The target was a MarR-family DNA-binding transcriptional regulator from Hydrogenoanaerobacterium: MEQNQNKLADEILINLSQMKRLSFTKTKHNALLKHGERAVLFCVQCSKEEKMKSTEIAAALNVAASGITPILNRLEKKGYILRSLDVTDRRVIIISLTELGKQVLEDTIDELRTHIKEVTDYLGEKDSTELLRITNRLLQYYTSKRNNQGGSVCEAFSKN

The starting design was a minibinder of 85 residues: DDDDDDDEYSFADLLMYYAMYEAAKKLKKAEKGGGPPSRKELEEALQSFIRFMLLVSLLTGNPERAQKFMRMFLFNLAQFLERRQ

A model of the two together, with the target as the first chain:
Amino acid sequence: MEQNQNKLADEILINLSQMKRLSFTKTKHNALLKHGERAVLFCVQCSKEEKMKSTEIAAALNVAASGITPILNRLEKKGYILRSLDVTDRRVIIISLTELGKQVLEDTIDELRTHIKEVTDYLGEKDSTELLRITNRLLQYYTSKRNNQGGSVCEAFSKN
Amino acid sequence: DDDDDDDEYSFADLLMYYAMYEAAKKLKKAEKGGGPPSRKELEEALQSFIRFMLLVSLLTGNPERAQKFMRMFLFNLAQFLERRQ
């Protein structure tokens, strides 16, 4: 009984390790965005006003201003963002997305949905439904465990 | 390939961006109802994001990436909190 449980856990660990090493062919939209560029676009789009000060973006990404400026320059050259000056303080640069930038993000999300649909088509409805049930149970387990530990996400949230 | 984190990053990070994107959409939709999102709506958005982040961290084995996305999400969530006074 216990030895069979240990063997099952080892097999799951092997599968998870192999899935981590799986290479994903870059989608057309993923190939258009580098790591830092994607983070900036999503950060701005997910903000309440869909615009952010360049200093706010740097803080949200935990990078120095010198690290954010090249990323913003590339995004502007690609036509994905607009820069403007704050009306009350011209030293403050405001970043927003162009319609092209918004469309690139939406297309990226749609391609992710398409990849997930391909996986569920391969698994079939029964196995896909079981996968959803199991992943929900795992999420409940880890959510309960995190809430019982000090220094949780809730603590980080209140300090932000 | 010498950018192993970029390959794993691309899938796992896309899932995290999806979670941020959907949570932000829910909060913006709630605010169109005439005021800042309720405390319950904020808690639900946070809980949904935490659940998804934990799943992705499990699949990737990279809690430092999850912390990065939590920082980004909390920064954006805070903008909705500024009107709760």

The site was mostly helical, and all three binder helices reached it. Helix 1 laid aromatic and aliphatic side chains against target F42, C46, I109 and L112, while its K28 and E31 formed salt bridges with E50 and K48 in a target loop. Helix 2 met the target around L139 and Y142, and helix 3 covered parts of the target stretch from A39 to N62, along with F157. All structures and outcomes here came from a structure prediction model, so real binding may differ.

The first mutant, Y18D with M72F, was strongly disfavored by the calculation. In the starting design, binder Y18 in helix 1 rested on target I109 and L112, and binder M72 in helix 3 lay against target A39 and L61. The mutant could not be placed reliably on the target. A carboxylate is a poor partner for aliphatic side chains, and a rigid ring may not fit where methionine did, but the two effects could not be separated. The starting design remained the current lead.

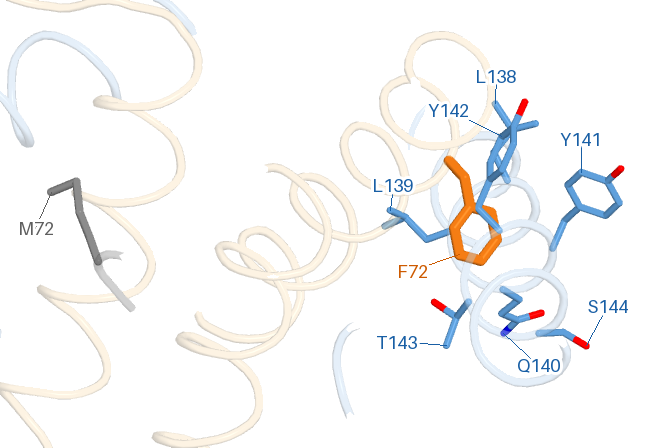
M72F, with the mutant laid onto the earlier pose and target residues L138 to S144 drawn; the old side chain is gray, the new one orange and the target residues blue. Each close-up shows one of several predicted models, with close polar atoms joined by dashes; the discussion ignores those that don't recur across predictions.

Y18K alone was predicted to be severely damaging. Where the tyrosine had covered target I109 and L112, lysine left no dependable binding mode, so a change at this position was enough to unsettle the modelled complex. The likely cause was replacing a broad ring with a charged group on a hydrophobic patch, perhaps made worse by the nearby target R113.

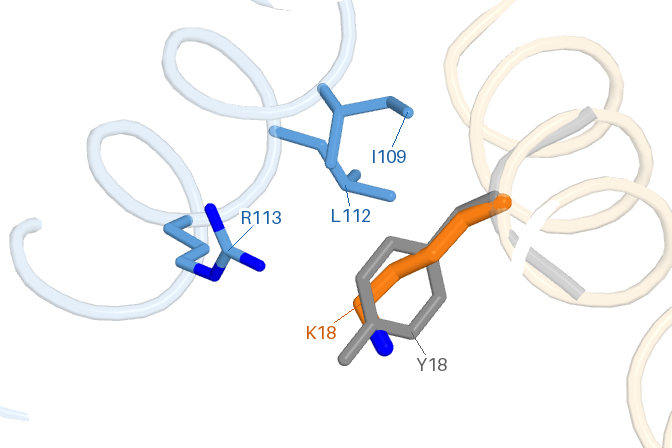
Y18K beside target I109, L112 and R113.

Y17E, one position earlier in helix 1, was inferior by the score. The tyrosine had lain against target R38, A39 and F42 and hydrogen-bonded to the backbone of A39. Glutamate still reached F42 and formed a salt bridge with R38, but lost hold of A39. Apparently the ion pair did not repay the ring's packing and its hydrogen bond.

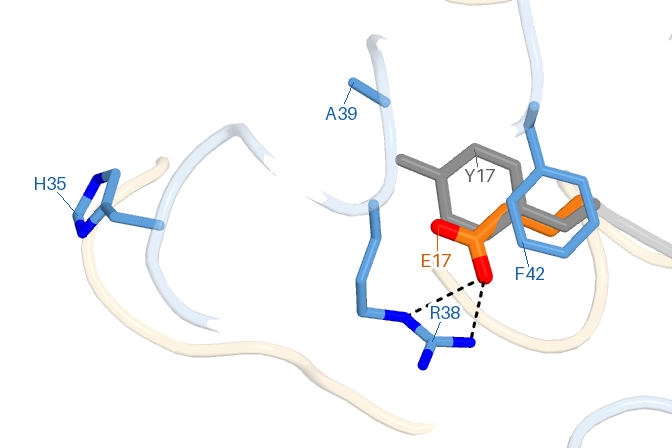
Y17E with target H35, R38, A39 and F42.

The calculation disfavored the pair L58D and R71K. Binder L58 in helix 2 had leaned on target Y142, whereas aspartate found no lasting partner, and binder L54 came away from Y142 too. In helix 3, R71 had hydrogen-bonded to the backbone of target A59 and touched N62, while lysine only grazed target A60 and N62. Either the lost hydrophobic cover or the lost guanidinium could have been responsible.

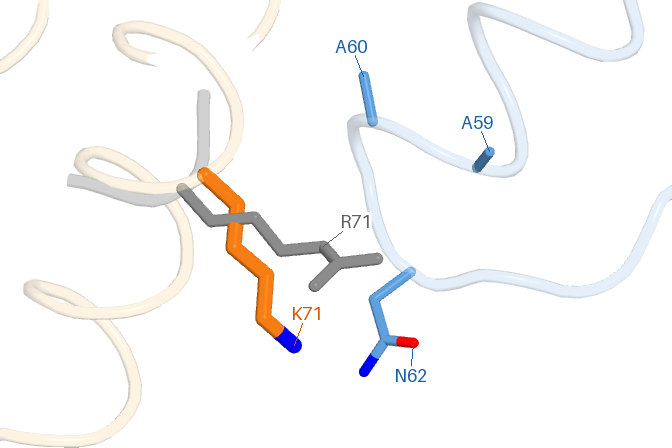
R71K near target A59, A60 and N62.

N76P was predicted to be tolerated, with no real gain or loss. Proline kept the asparagine's contacts with target C46 and S47 but could not donate its hydrogen bond to the backbone of C43. The bond from binder R71 to target A59 also went. Proline usually strains a helix, so its acceptance in helix 3 was surprising, and it suggested that neither bond was essential in the model. The change was not kept.

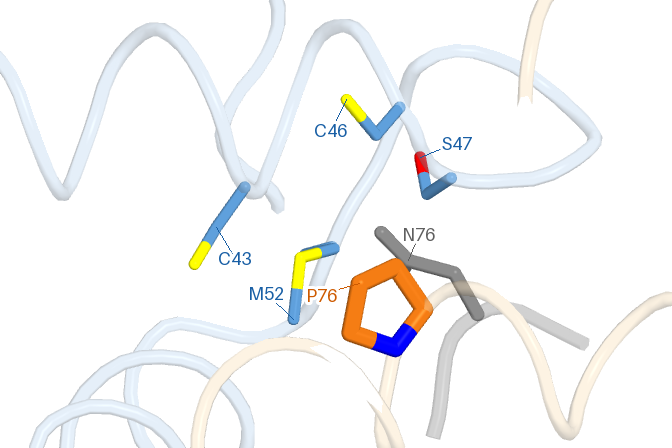
N76P among target C43, C46, S47 and M52.

E8R, in the loop before helix 1, was level with the current lead by the score. Glutamate had made no consistent contact, and arginine merely brushed target F24. Reversing a charge at this fringe of the interface seemed to matter little, and the starting design stayed in place.

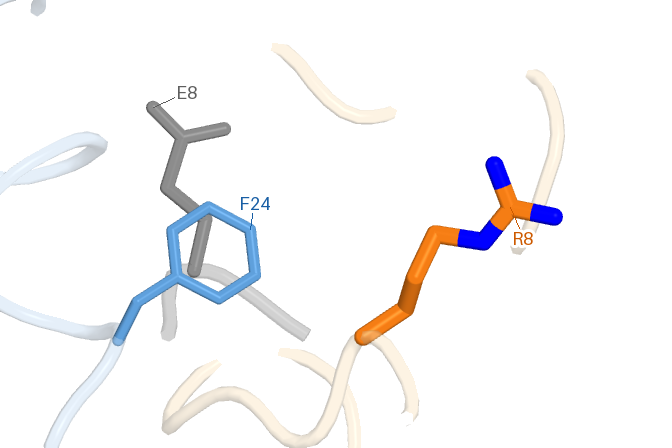
E8R near target F24, with the old binder laid onto the new pose.

Combining K28W with L46F gave a mutant that was far inferior by the score. Binder K28 had tied helix 1 to the target through hydrogen bonds to the backbone of Q45 and S47, contact with K48 and the salt bridge to E50. Binder L46 in helix 2 had rested on target F157. No trustworthy pose emerged for the mutant. Tryptophan cannot reproduce the lysine's polar network, which made it the natural suspect, although the added bulk at position 46 could also have contributed.

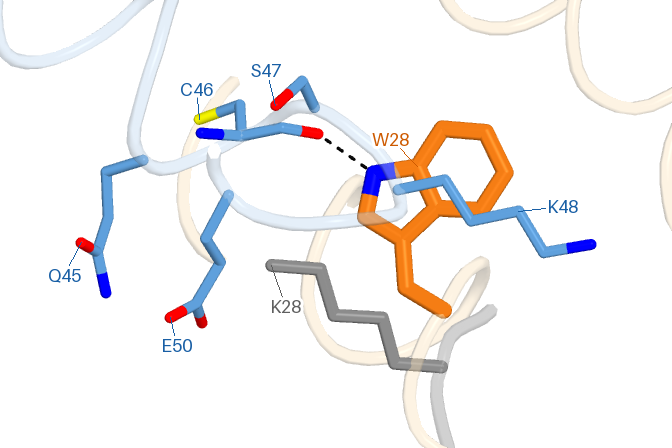
K28W with target Q45, C46, S47, K48 and E50.

E8P together with L54N was favored by the calculation. The loop proline lightly touched target K20 and S23, where glutamate had had no regular partner, and the asparagine in helix 2 lay against target Y142 as leucine had. The binder shifted on the target, so that its K25 no longer sat close to the like charge of target R113, and its L55 left target T135. A stiffer loop, a more polar neighbor for Y142 or less repulsion might have helped, but neither change could be credited alone. This mutant became the current lead, and both changes were carried forward.

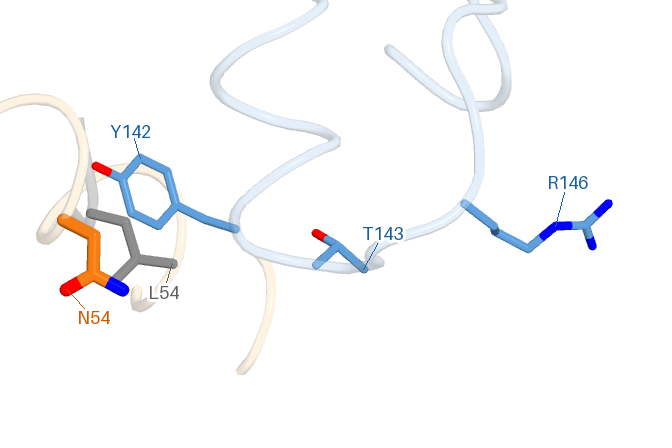
L54N beside target Y142, T143 and R146.

On that background, F52A was neither favored nor disfavored. The phenylalanine in helix 2 had only skimmed target L139, and alanine made no stable contact. Small gains and losses appeared elsewhere, including loss of the hydrogen bond that binder R51 made to target T143 in the current lead. The ring seemed to add little to the interface.

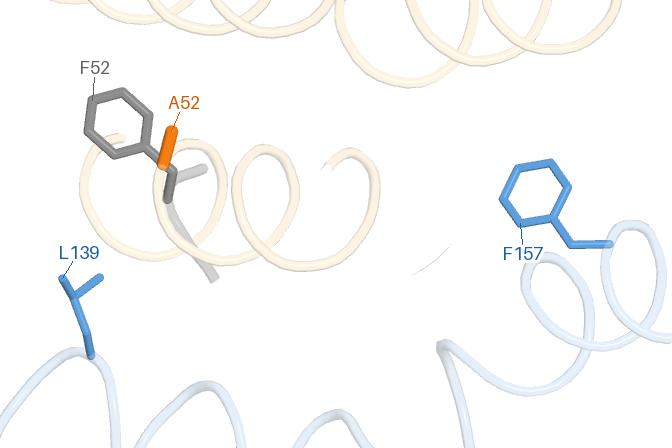
F52A with target L139 and F157.

F52I was predicted to be tolerated, without benefit. Isoleucine also gave up the faint contact with target L139. Binder L46 and L77 picked up target V153 and F157, respectively, while the losses included a hydrogen bond from binder Y21 to target E106. Small and branched nonpolar residues thus served about as well as phenylalanine, and neither was adopted.

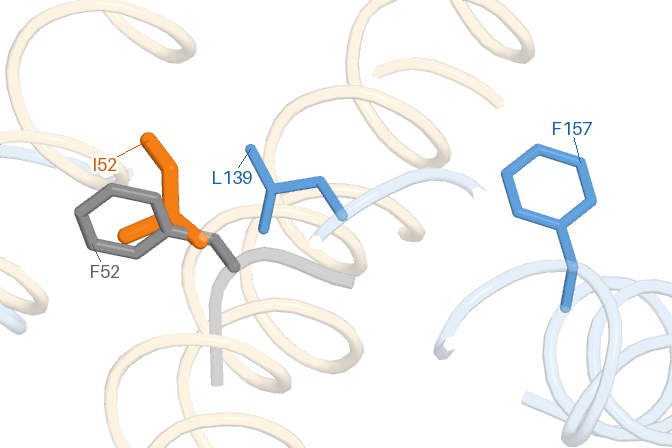
F52I with target L139 and F157.

The mutant carrying F11T and F80W was inferior to the current lead by the score. Binder F11 in helix 1 had covered target L112 and H115, but threonine managed only a glancing contact with target S23. In helix 3, tryptophan lay on target K48 just as F80 had. The contacts pointed to the missing ring at position 11, though neither change was tested alone and binder K28, N54 and Q79 lost contacts as well.

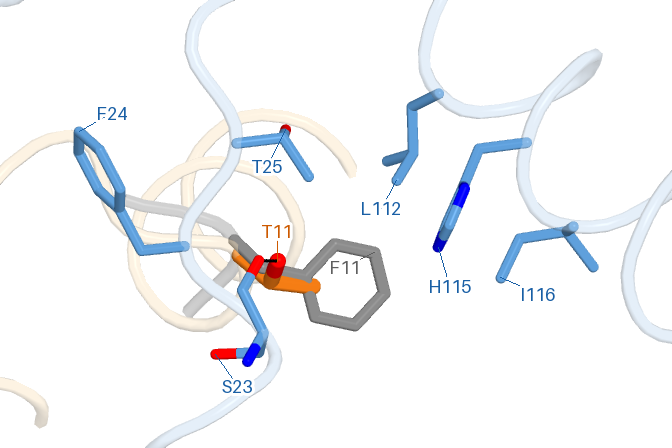
F11T among target S23, F24, L112, H115 and I116.

E44V in helix 2 was predicted to be damaging. Neither side chain engaged the target steadily, so local contacts did not explain the result. The pose moved, the hydrogen bonds from binder Y21 and R51 to target E106 and T143 disappeared, and binder R83 approached target K48 and E49. Valine's weaker preference for helices may have acted indirectly.

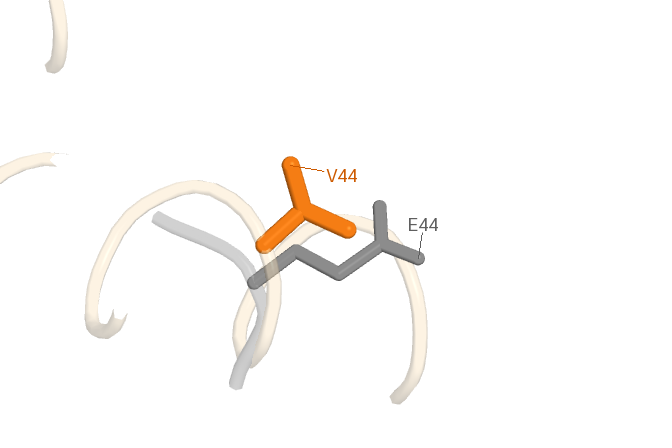
E44V, with the old binder laid onto the new pose and no target residue near enough to draw.

F49W, in the same helix, was disfavored by the calculation. Neither ring had a lasting contact with the target, yet binder Y21 lost its bond to target E106 and binder L55 left target L138, while the backbone of binder T60 gained a bond to target K20. The larger indole may have disturbed the binder's own packing, but the contacts did not establish that.

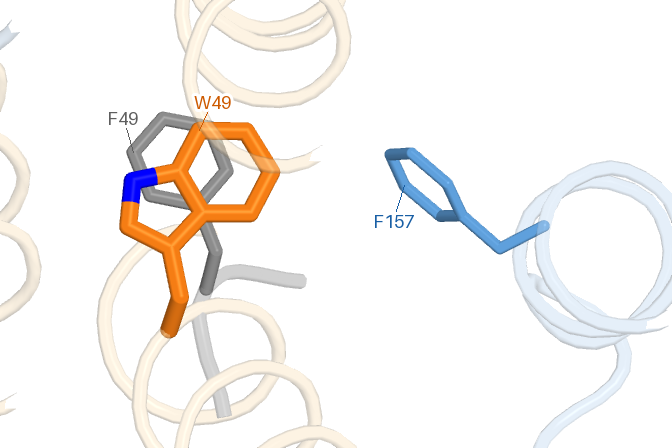
F49W with target F157.

By the score, E82N made no appreciable difference. The glutamate, in the binder's C-terminal tail, had only just reached target K48, and asparagine had no settled partner. The pose shifted, returning binder K25 to the vicinity of target R113 and breaking the bond from binder R51 to target T143. Both had also happened with F52A and F52I, so neither seemed decisive alone. The current lead was unchanged.

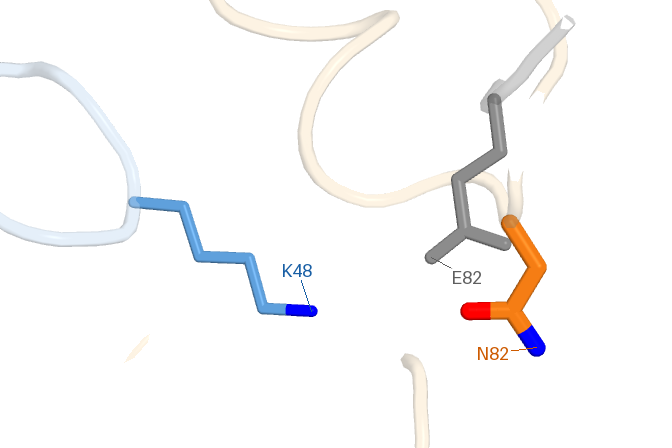
E82N near target K48.

F52Y with L55Q was predicted to be highly damaging. Binder L55 had nestled against target L138 and L139, whereas glutamine hardly reached L139, and tyrosine at 52 lost the phenylalanine's light touch on that residue. The binder moved, and its N54 parted from target Y142. A polar amide facing two leucines was the likelier problem, given the earlier tolerance at position 52, but only nonpolar replacements had been tried there, so the tyrosine could not be cleared.

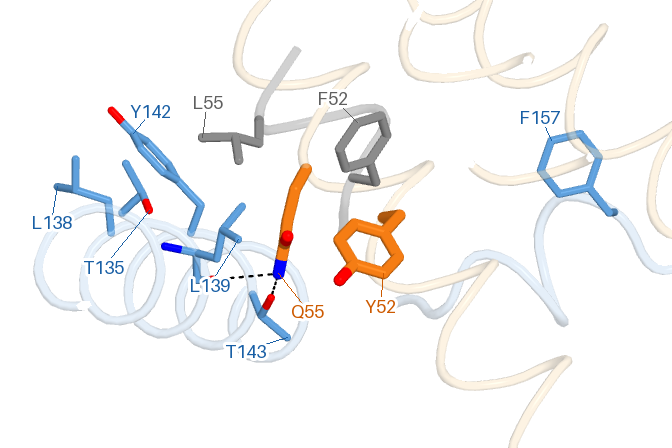
L55Q and F52Y with target T135, L138, L139, Y142, T143 and F157.

Y18H came out inferior by the score. Histidine kept the tyrosine's contacts with target I109 and L112, and the complex retained a defined pose, unlike the mutants with aspartate or lysine here. Its smaller, more polar ring presumably covered the patch less well. All three replacements were consistent with a preference for a large, uncharged aromatic side chain.

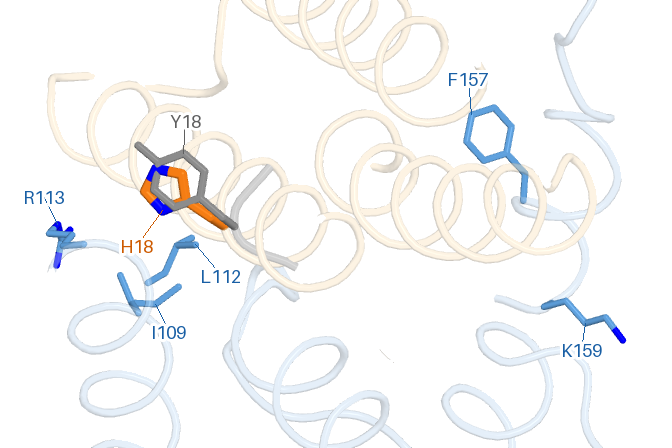
Y18H beside target I109, L112 and R113.

R51A was predicted to be advantageous. The arginine in helix 2 had lain across target L139 and T143 and hydrogen-bonded to T143, while alanine made only slight contact with those residues and Y142. Binder Q47, one turn away, now settled on target T143 and hydrogen-bonded to N147, although binder K68 lost a bond to target H35. Removing the long side chain may have made room for Q47, or eased repulsion from target R146. This mutant became the current lead.

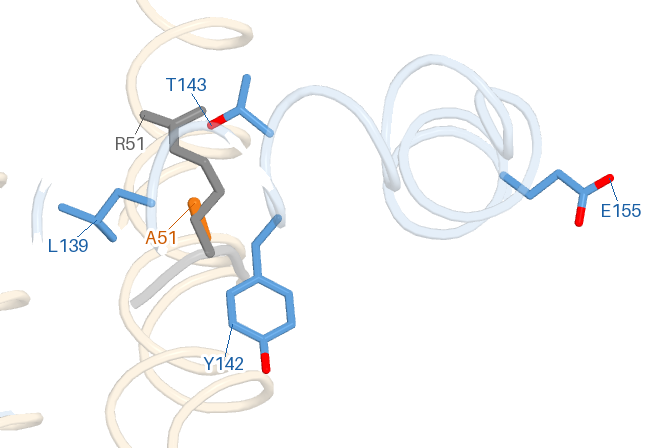
R51A with target L139, Y142, T143 and E155.

The best design overall carried E8P, R51A and L54N, had a confidently predicted interface, and was far superior to the start by the score: DDDDDDDPYSFADLLMYYAMYEAAKKLKKAEKGGGPPSRKELEEALQSFIAFMNLVSLLTGNPERAQKFMRMFLFNLAQFLERRQ

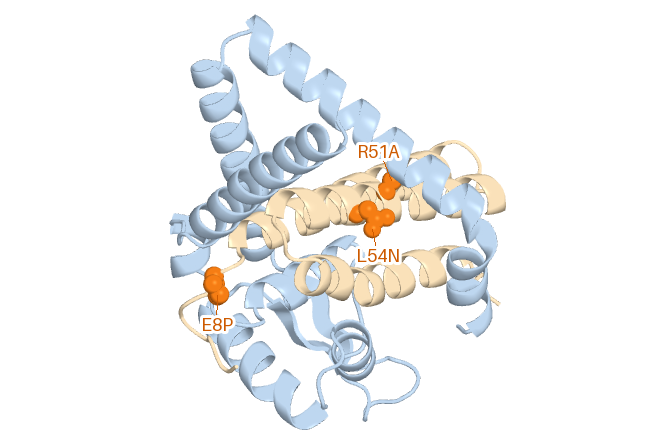
The whole final complex, with the target pale blue, the binder pale orange and the side chains that differ from the start as orange spheres.

Taken together, the predictions favored an aromatic face on binder helix 1: F11 against target L112 and H115, Y17 against target R38, A39 and F42, and Y18 against target I109 and L112. Binder Y21, never varied, bridged target F42 and I109. Further along that helix, the best design kept complementary charges, with binder K28 and E31 facing target E50 and K48. Helix 3 contributed R71 at the backbone of target A59, M72 on target L61 and F75 on target M52, E56 and A60, though the worth of each was not isolated.

On helix 2, the favored design kept leucines at 55 and 58 for the hydrophobic surface formed by target L16, L138 and L139. It had a small residue at 51, with binder Q47 reaching target T143 and N147, and an asparagine at 54 against target Y142, a change favored in company with proline at 8. Binder positions 52, 76 and 82 allowed some latitude. The predictions argued against charged or smaller polar residues in place of the helix 1 aromatics and, less certainly because the changes came in pairs, against polar residues at 55 and 58 or tryptophan in place of K28. They also disfavored valine at 44 and tryptophan at 49, even though neither binder position had a steady contact with the target.